# Reshaping a minibinder for a response regulator domain

A proline sits in a helical stretch of the target's surface, with leucines and acidic side chains nearby. The target is a response regulatory domain-containing protein from Alphaproteobacteria, possibly just one domain of it, and the binder is a helical minibinder of 70 residues.

Target: MNNSLGHRARILIVEDEPLIALDLEGMLLEADFEVVDIAGTIERALAFIELGKLDAVLLDANLKGVSSAPVAVALAELGLPFLVLSGYAADQQPEAFRAGSYLQKPASPAQIIKLLNDILTEKQV

Starting binder: SREVRKRIAHNRMMIRLGQRFIAKKDREIAGLPPGSPRARETQRDRDQVAEKLEGYVASYPAAIAELAAQ

The binder's first helix lies along the target's Leu22, Glu25, Gly26, Leu29 and Glu30, while its second meets Pro18, Leu19 and the loop residue Lys64. Each round mutates the best design so far, called the parent. All structures and outcomes here are computed, so every verdict comes from a prediction and none from an assay.

## Round 1: G18L/V49L

The binder's Gly18 only grazes the target's Leu22, and its Val49 brushes Pro18, Leu19 and Leu22. Would you expect G18L/V49L to loosen the binder's hold?

Yes, the predicted hold is far looser, and the pair is dropped. No reliable bound arrangement emerges. The added bulk may crowd the interface, but neither leucine can be blamed individually.

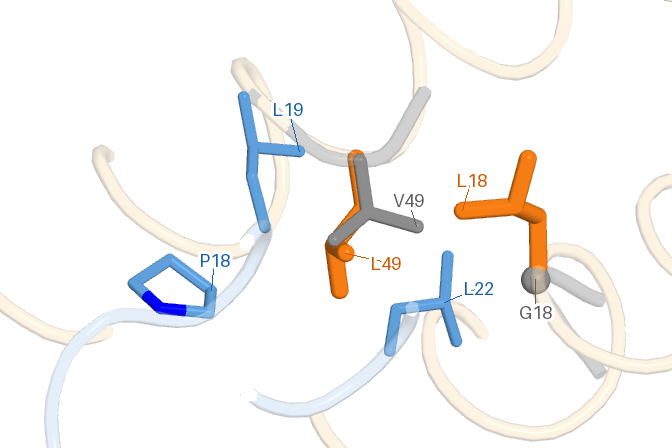
G18L/V49L on the parent's pose near Pro18, Leu19 and Leu22, with old side chains gray, new ones orange and target residues blue. These views use one predicted model apiece and draw its polar contacts as dashes; the description keeps to bonds found in a majority of the models.

## Round 2: K24R

The binder's Lys24 forms a salt bridge with the target's Asp37 and lies near the similarly charged Arg44. Will the target be bound less tightly after K24R?

No, about equally tightly in the prediction, so lysine stays. Arginine only skims the target's Glu25, Asp37 and Ile38. Losing an attraction and a repulsion together may roughly cancel out.

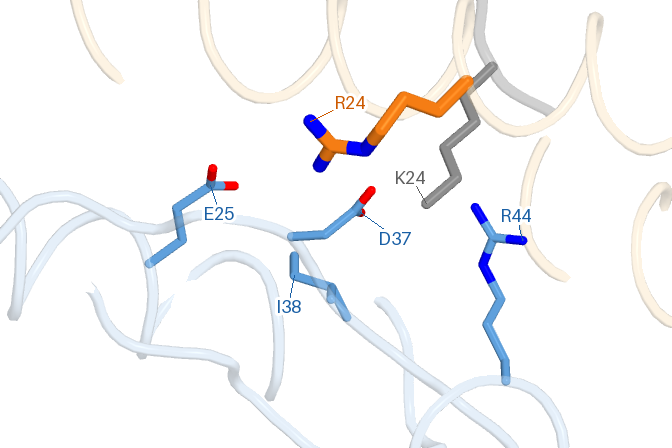
K24R beside the target's Glu25, Asp37, Ile38 and Arg44.

## Round 3: F21L

Phe21, on the binder's first helix, rests against the target's Pro18. Should F21L go into affinity maturation?

No; it seems to undermine predicted binding severely, leaving no convincing complex. Aromatic rings stack well against proline, and leucine, though also hydrophobic, probably cannot supply that broad, flat face.

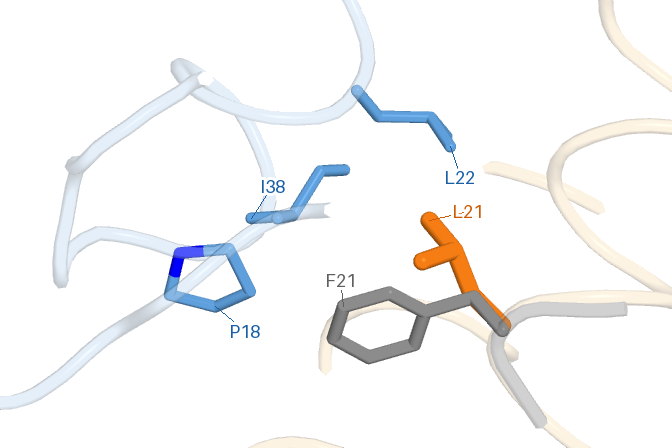
F21L on the parent's pose, with the target's Pro18, Leu22 and Ile38.

## Round 4: K24Q/V49Y

The binder's Lys24 pairs with the target's Asp37, while its Val49 lightly touches the patch around Pro18. Would you expect K24Q/V49Y to weaken the grip?

Yes, the modelled grip weakens drastically, and both mutations are discarded. The binder finds no dependable position. Tyrosine may be too large for this spot, although the simultaneous loss of charge clouds the explanation.

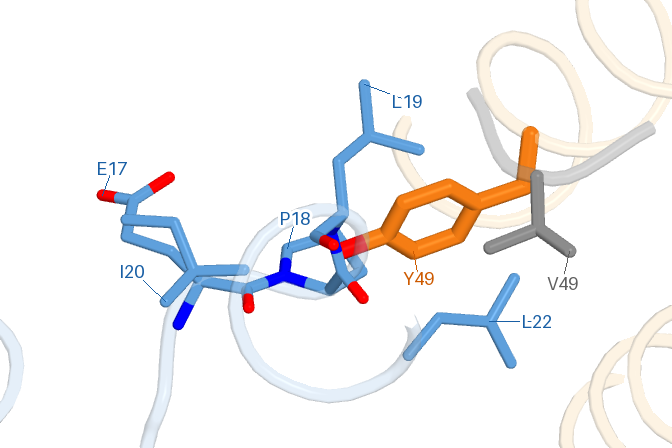
V49Y on the parent's pose, near the target's Pro18, Leu19 and Leu22.

## Round 5: M14G

Met14, in the binder's first helix, leans on the target's Leu22. Will the target be held less tightly after M14G?

Yes, far less tightly by prediction, so methionine stays. The placement of the binder becomes uncertain. Glycine removes the side chain and favors helices poorly, so both packing and helix stability may suffer.

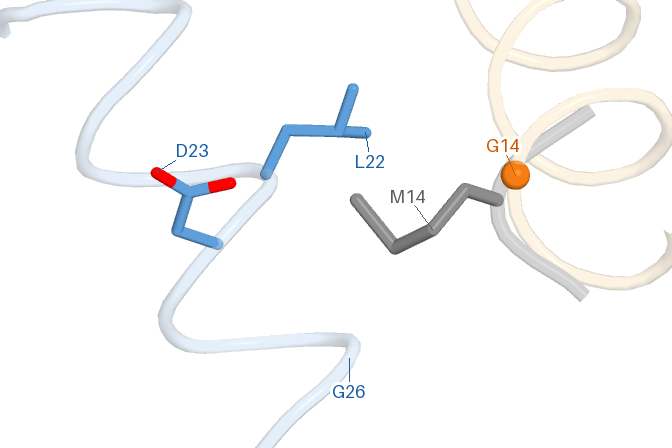
M14G on the parent's pose, facing the target's Leu22, Asp23 and Gly26.

## Round 6: L17S

The binder's Leu17 nestles against the target's Glu25 and Leu29. Is L17S worth taking into affinity maturation?

No; computed binding falls sharply, with no trustworthy docking. Small, polar serine presumably cannot cover Leu29 and the carbon stem of Glu25 as leucine does.

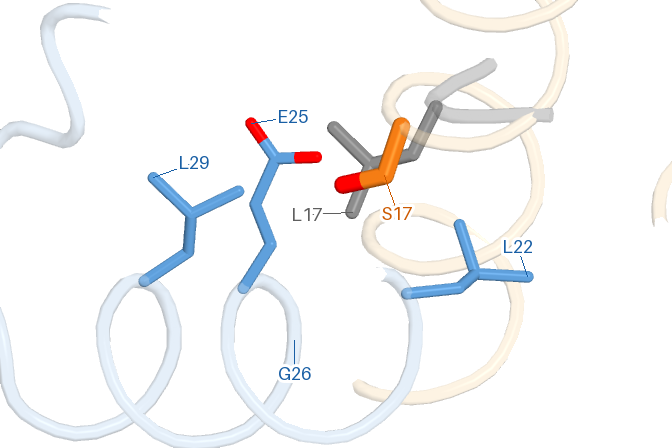
L17S with the target's Leu22, Glu25, Gly26 and Leu29.

## Round 7: V49K

Val49, on the binder's second helix, sits just within reach of the target's Pro18, Leu19 and Leu22. Would you expect V49K to loosen the hold?

Yes, the predicted hold loosens greatly, and valine is kept. No credible complex forms. A long, charged side chain probably fits badly among these nonpolar neighbors, so even a lightly touching position can be restrictive.

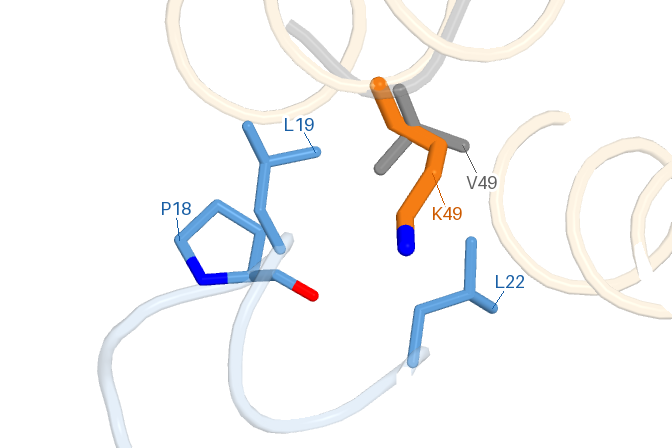
V49K on the parent's pose, beside the target's Pro18, Leu19 and Leu22.

## Round 8: M14Y

The binder's Met14 lies against the target's Leu22. Will binding be less tight after M14Y?

No, it is predicted to be about the same, and the parent stands. Tyrosine packs against the target's Asp23 and Gly26 and hydrogen-bonds to the Asp23 backbone. Elsewhere, the binder's Val49 settles onto Leu22 and its Gln48 leaves Leu19. Position 14 apparently accepts another large, mostly nonpolar side chain, with the new contacts offsetting the old.

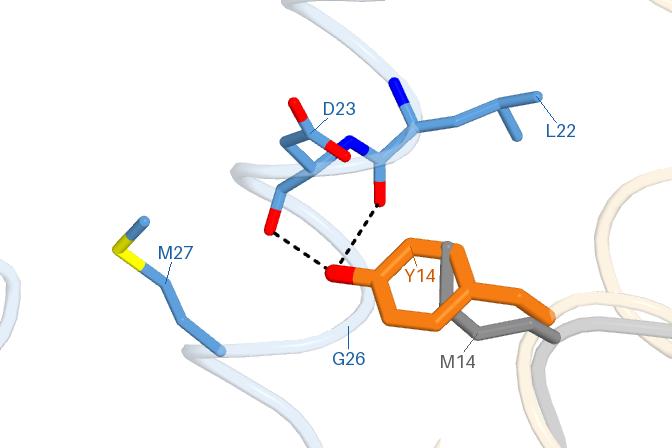
M14Y among the target's Leu22, Asp23, Gly26 and Met27.

## Round 9: L17N

The binder's Leu17 covers parts of the target's Glu25 and Leu29. Does L17N belong in affinity maturation?

No; it badly damages predicted binding, and the binder has no clear resting place. Asparagine is nearer to leucine in size than serine is, which suggests that this position needs hydrophobic character as well as volume.

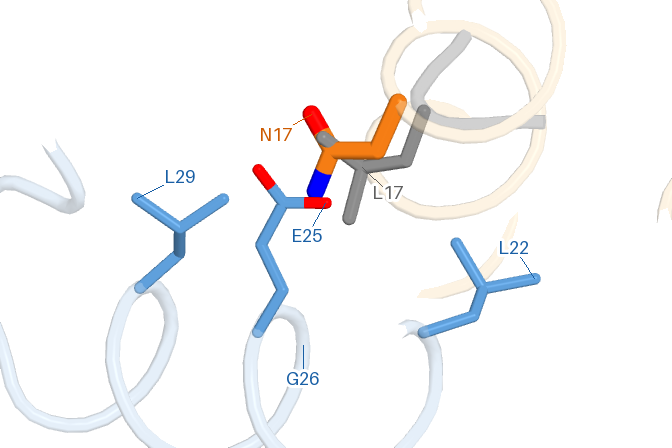
L17N facing the target's Leu22, Glu25, Gly26 and Leu29.

## Round 10: M14E/F21L

The binder's Met14 and Phe21 contact the target's Leu22 and Pro18, respectively. Would you expect M14E/F21L to slacken the grip?

Yes, the computed grip is much weaker, with no reliable complex, and the pair is rejected. F21L does this much harm alone, so we learn little about glutamate except that it offers no rescue.

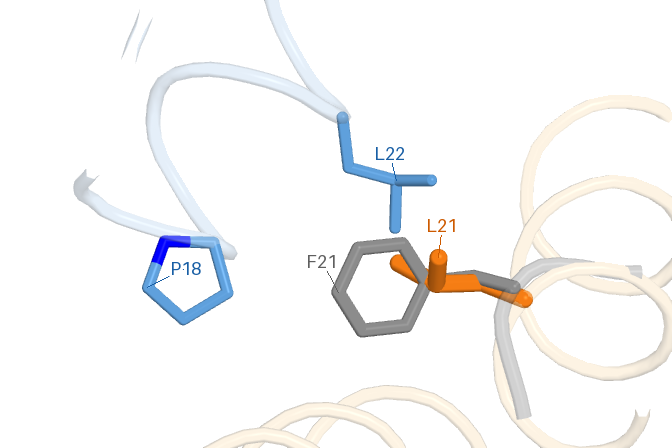
F21L on the parent's pose, next to the target's Pro18 and Leu22.

## Round 11: M14Q/V49I

The binder's Met14 presses on the target's Leu22, which its Val49 also grazes, along with Pro18 and Leu19. Will the target be bound less tightly after M14Q/V49I?

Yes, far less tightly in the model, so neither is kept. Both swaps look mild, yet no convincing bound structure remains. Glutamine's polarity, isoleucine's extra carbon or both could be responsible.

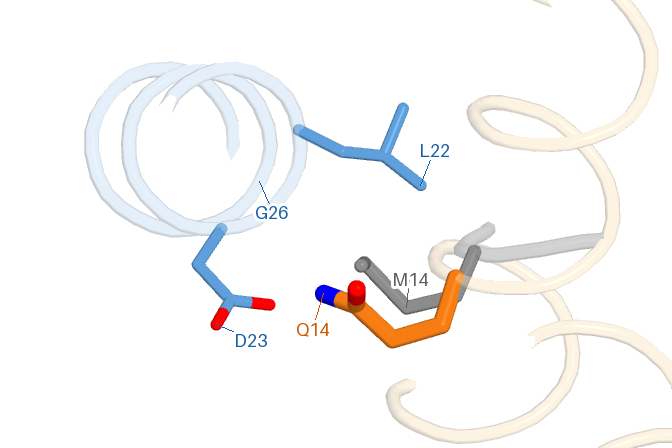
M14Q on the parent's pose, with the target's Leu22, Asp23 and Gly26.

## Round 12: R20K/K52R

The binder's Arg20 forms a salt bridge with the target's Glu25, and its Lys52 lies on Leu19. Should R20K/K52R go into affinity maturation?

Yes; the pair seems to boost predicted binding, and this design becomes the parent. Lys20 preserves the bridge to Glu25, while Arg52 keeps the Leu19 contact and adds a bridge to the target's Asp23. Arginine's longer reach is a plausible cause, though neither mutation is tested alone.

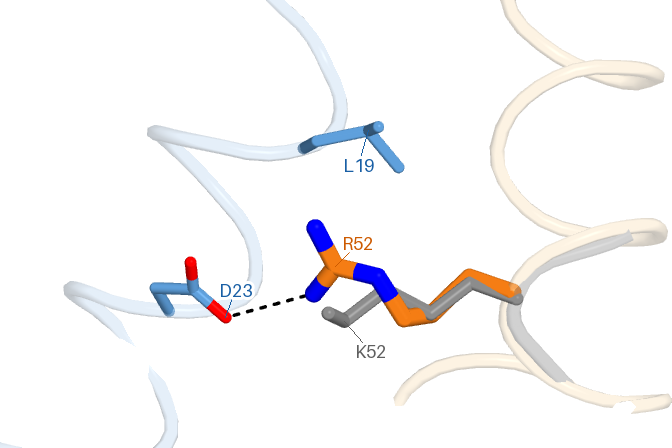
K52R beside the target's Leu19 and Asp23.

## Round 13: D45I

Asp45, on the binder's second helix, sits against the target's Pro18. Would you expect D45I to loosen the hold?

Yes, the predicted hold loosens, so aspartate stays. Isoleucine still meets Pro18, and the binder's Phe21 and Val49 close onto Leu22. However, its Glu41 stops packing against Lys64 and its Gln48 leaves Leu19. Aspartate may suit this edge of the site because the target's positive Lys64 is nearby.

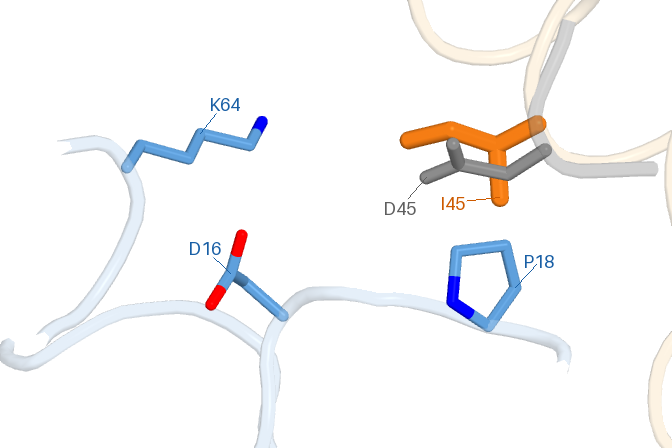
D45I near the target's Asp16, Pro18 and Lys64.

## Round 14: L67G

Leu67, in the binder's third helix, makes no lasting contact with the target. Will binding be less tight after L67G?

No, it is predicted to be tighter, and the mutation joins the parent. Gly67 also stays clear of the target, but the binder's Phe21 and Val49 now pack against Leu22, while its Gln48 loses Leu19. The same shifts accompany the weaker D45I design, so these contacts do not explain the gain.

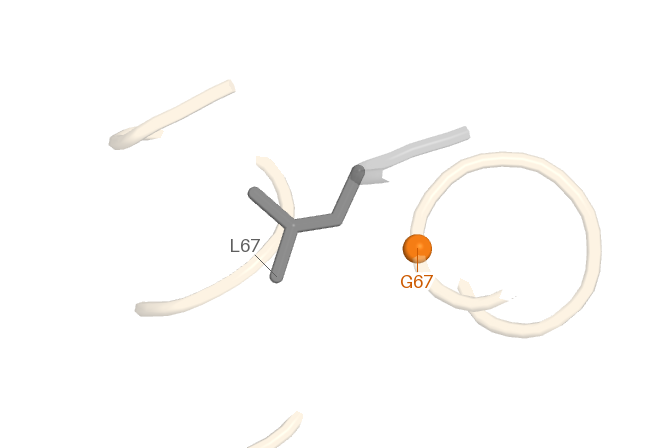
L67G, with no target residue close enough to be drawn.

## Round 15: L17H/Q48V

The binder's Leu17 rests on the target's Glu25 and Leu29, and its Gln48 on Pro18. Should L17H/Q48V be taken into affinity maturation?

No; predicted binding drops steeply, and no dependable complex is found. This fits the earlier polar replacements of Leu17, although Q48V could contribute too.

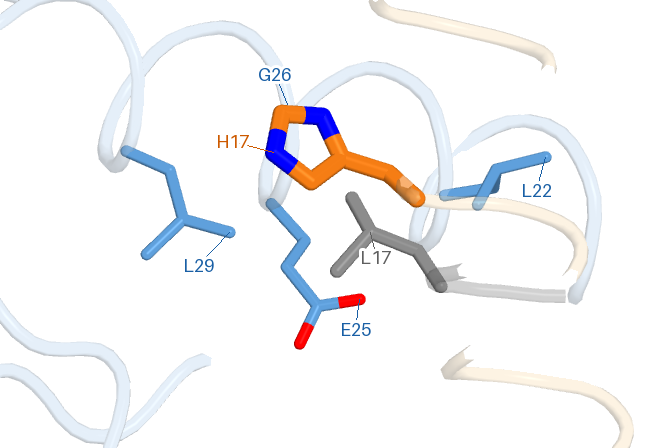
L17H with the target's Leu22, Glu25, Gly26 and Leu29.

## Round 16: G18H

The binder's Gly18 makes only glancing contact with the target's Leu22. Would you expect G18H to loosen the hold?

No, the predicted hold tightens, and the mutation is kept. His18 packs against Leu22 as the binder's Met14 gives up that contact. The binder's Met13 also reaches Leu29, its Val49 settles on Pro18, and its Arg52 hydrogen-bonds to the Leu19 backbone.

The flat ring probably fills space that glycine leaves empty, and may steady the helix. Position 18 thus has room for a side chain, though round 1 leaves open whether leucine alone would serve.

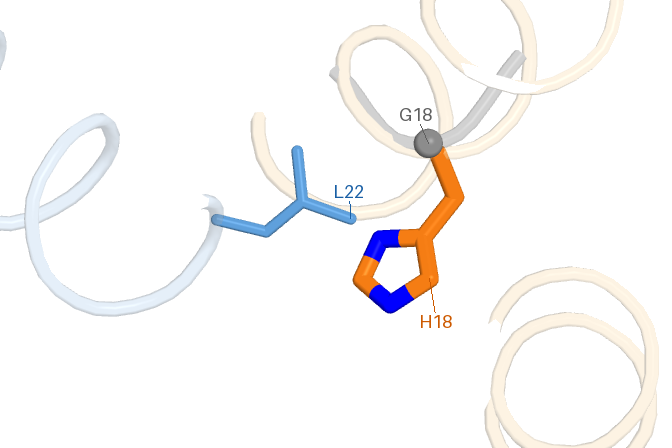
G18H next to the target's Leu22.

## What this target wants from a binder

The best design carries G18H/R20K/K52R/L67G. It is predicted to bind far better than the starting design, through a confidently modelled interface.

Final binder: SREVRKRIAHNRMMIRLHQKFIAKKDREIAGLPPGSPRARETQRDRDQVAERLEGYVASYPAAIAEGAAQ

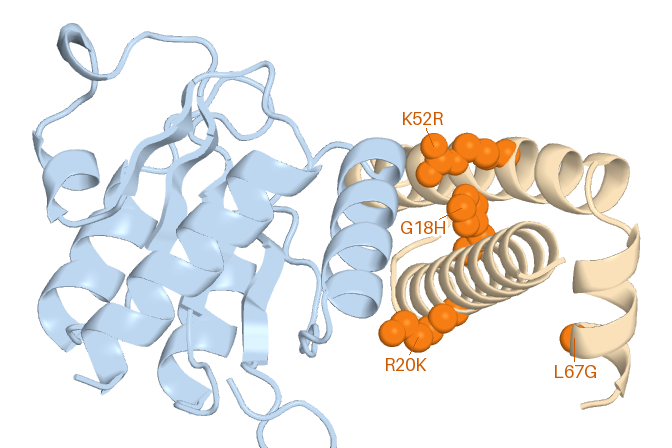
The final complex, with the target pale blue, the binder pale orange and side chains that differ from the start as orange spheres.

The predictions favor close cover of the target's Pro18, Leu22 and Leu29. On the binder, that means an aromatic Phe21 over Pro18 and Leu22, a hydrophobic Leu17 against Leu29, a His18 ring on Leu22 and a compact, nonpolar Val49. Position 14 does comparably with methionine or tyrosine in the starting background.

Around this core, the favored design offers complementary charges. Binder Lys20 pairs with the target's Glu25, Arg52 with Asp23, Lys24 with Asp37 and Glu41 with Lys64, while His10 hydrogen-bonds to Glu30. Position 24 also tolerates arginine, and the benefit of the distant Gly67 remains unexplained.

The predictions disfavor polar residues at binder position 17, leucine at 21, glycine at 14, isoleucine at 45 and lysine at 49. Larger uncharged residues at 49 also call for caution, although they are tested only alongside other mutations.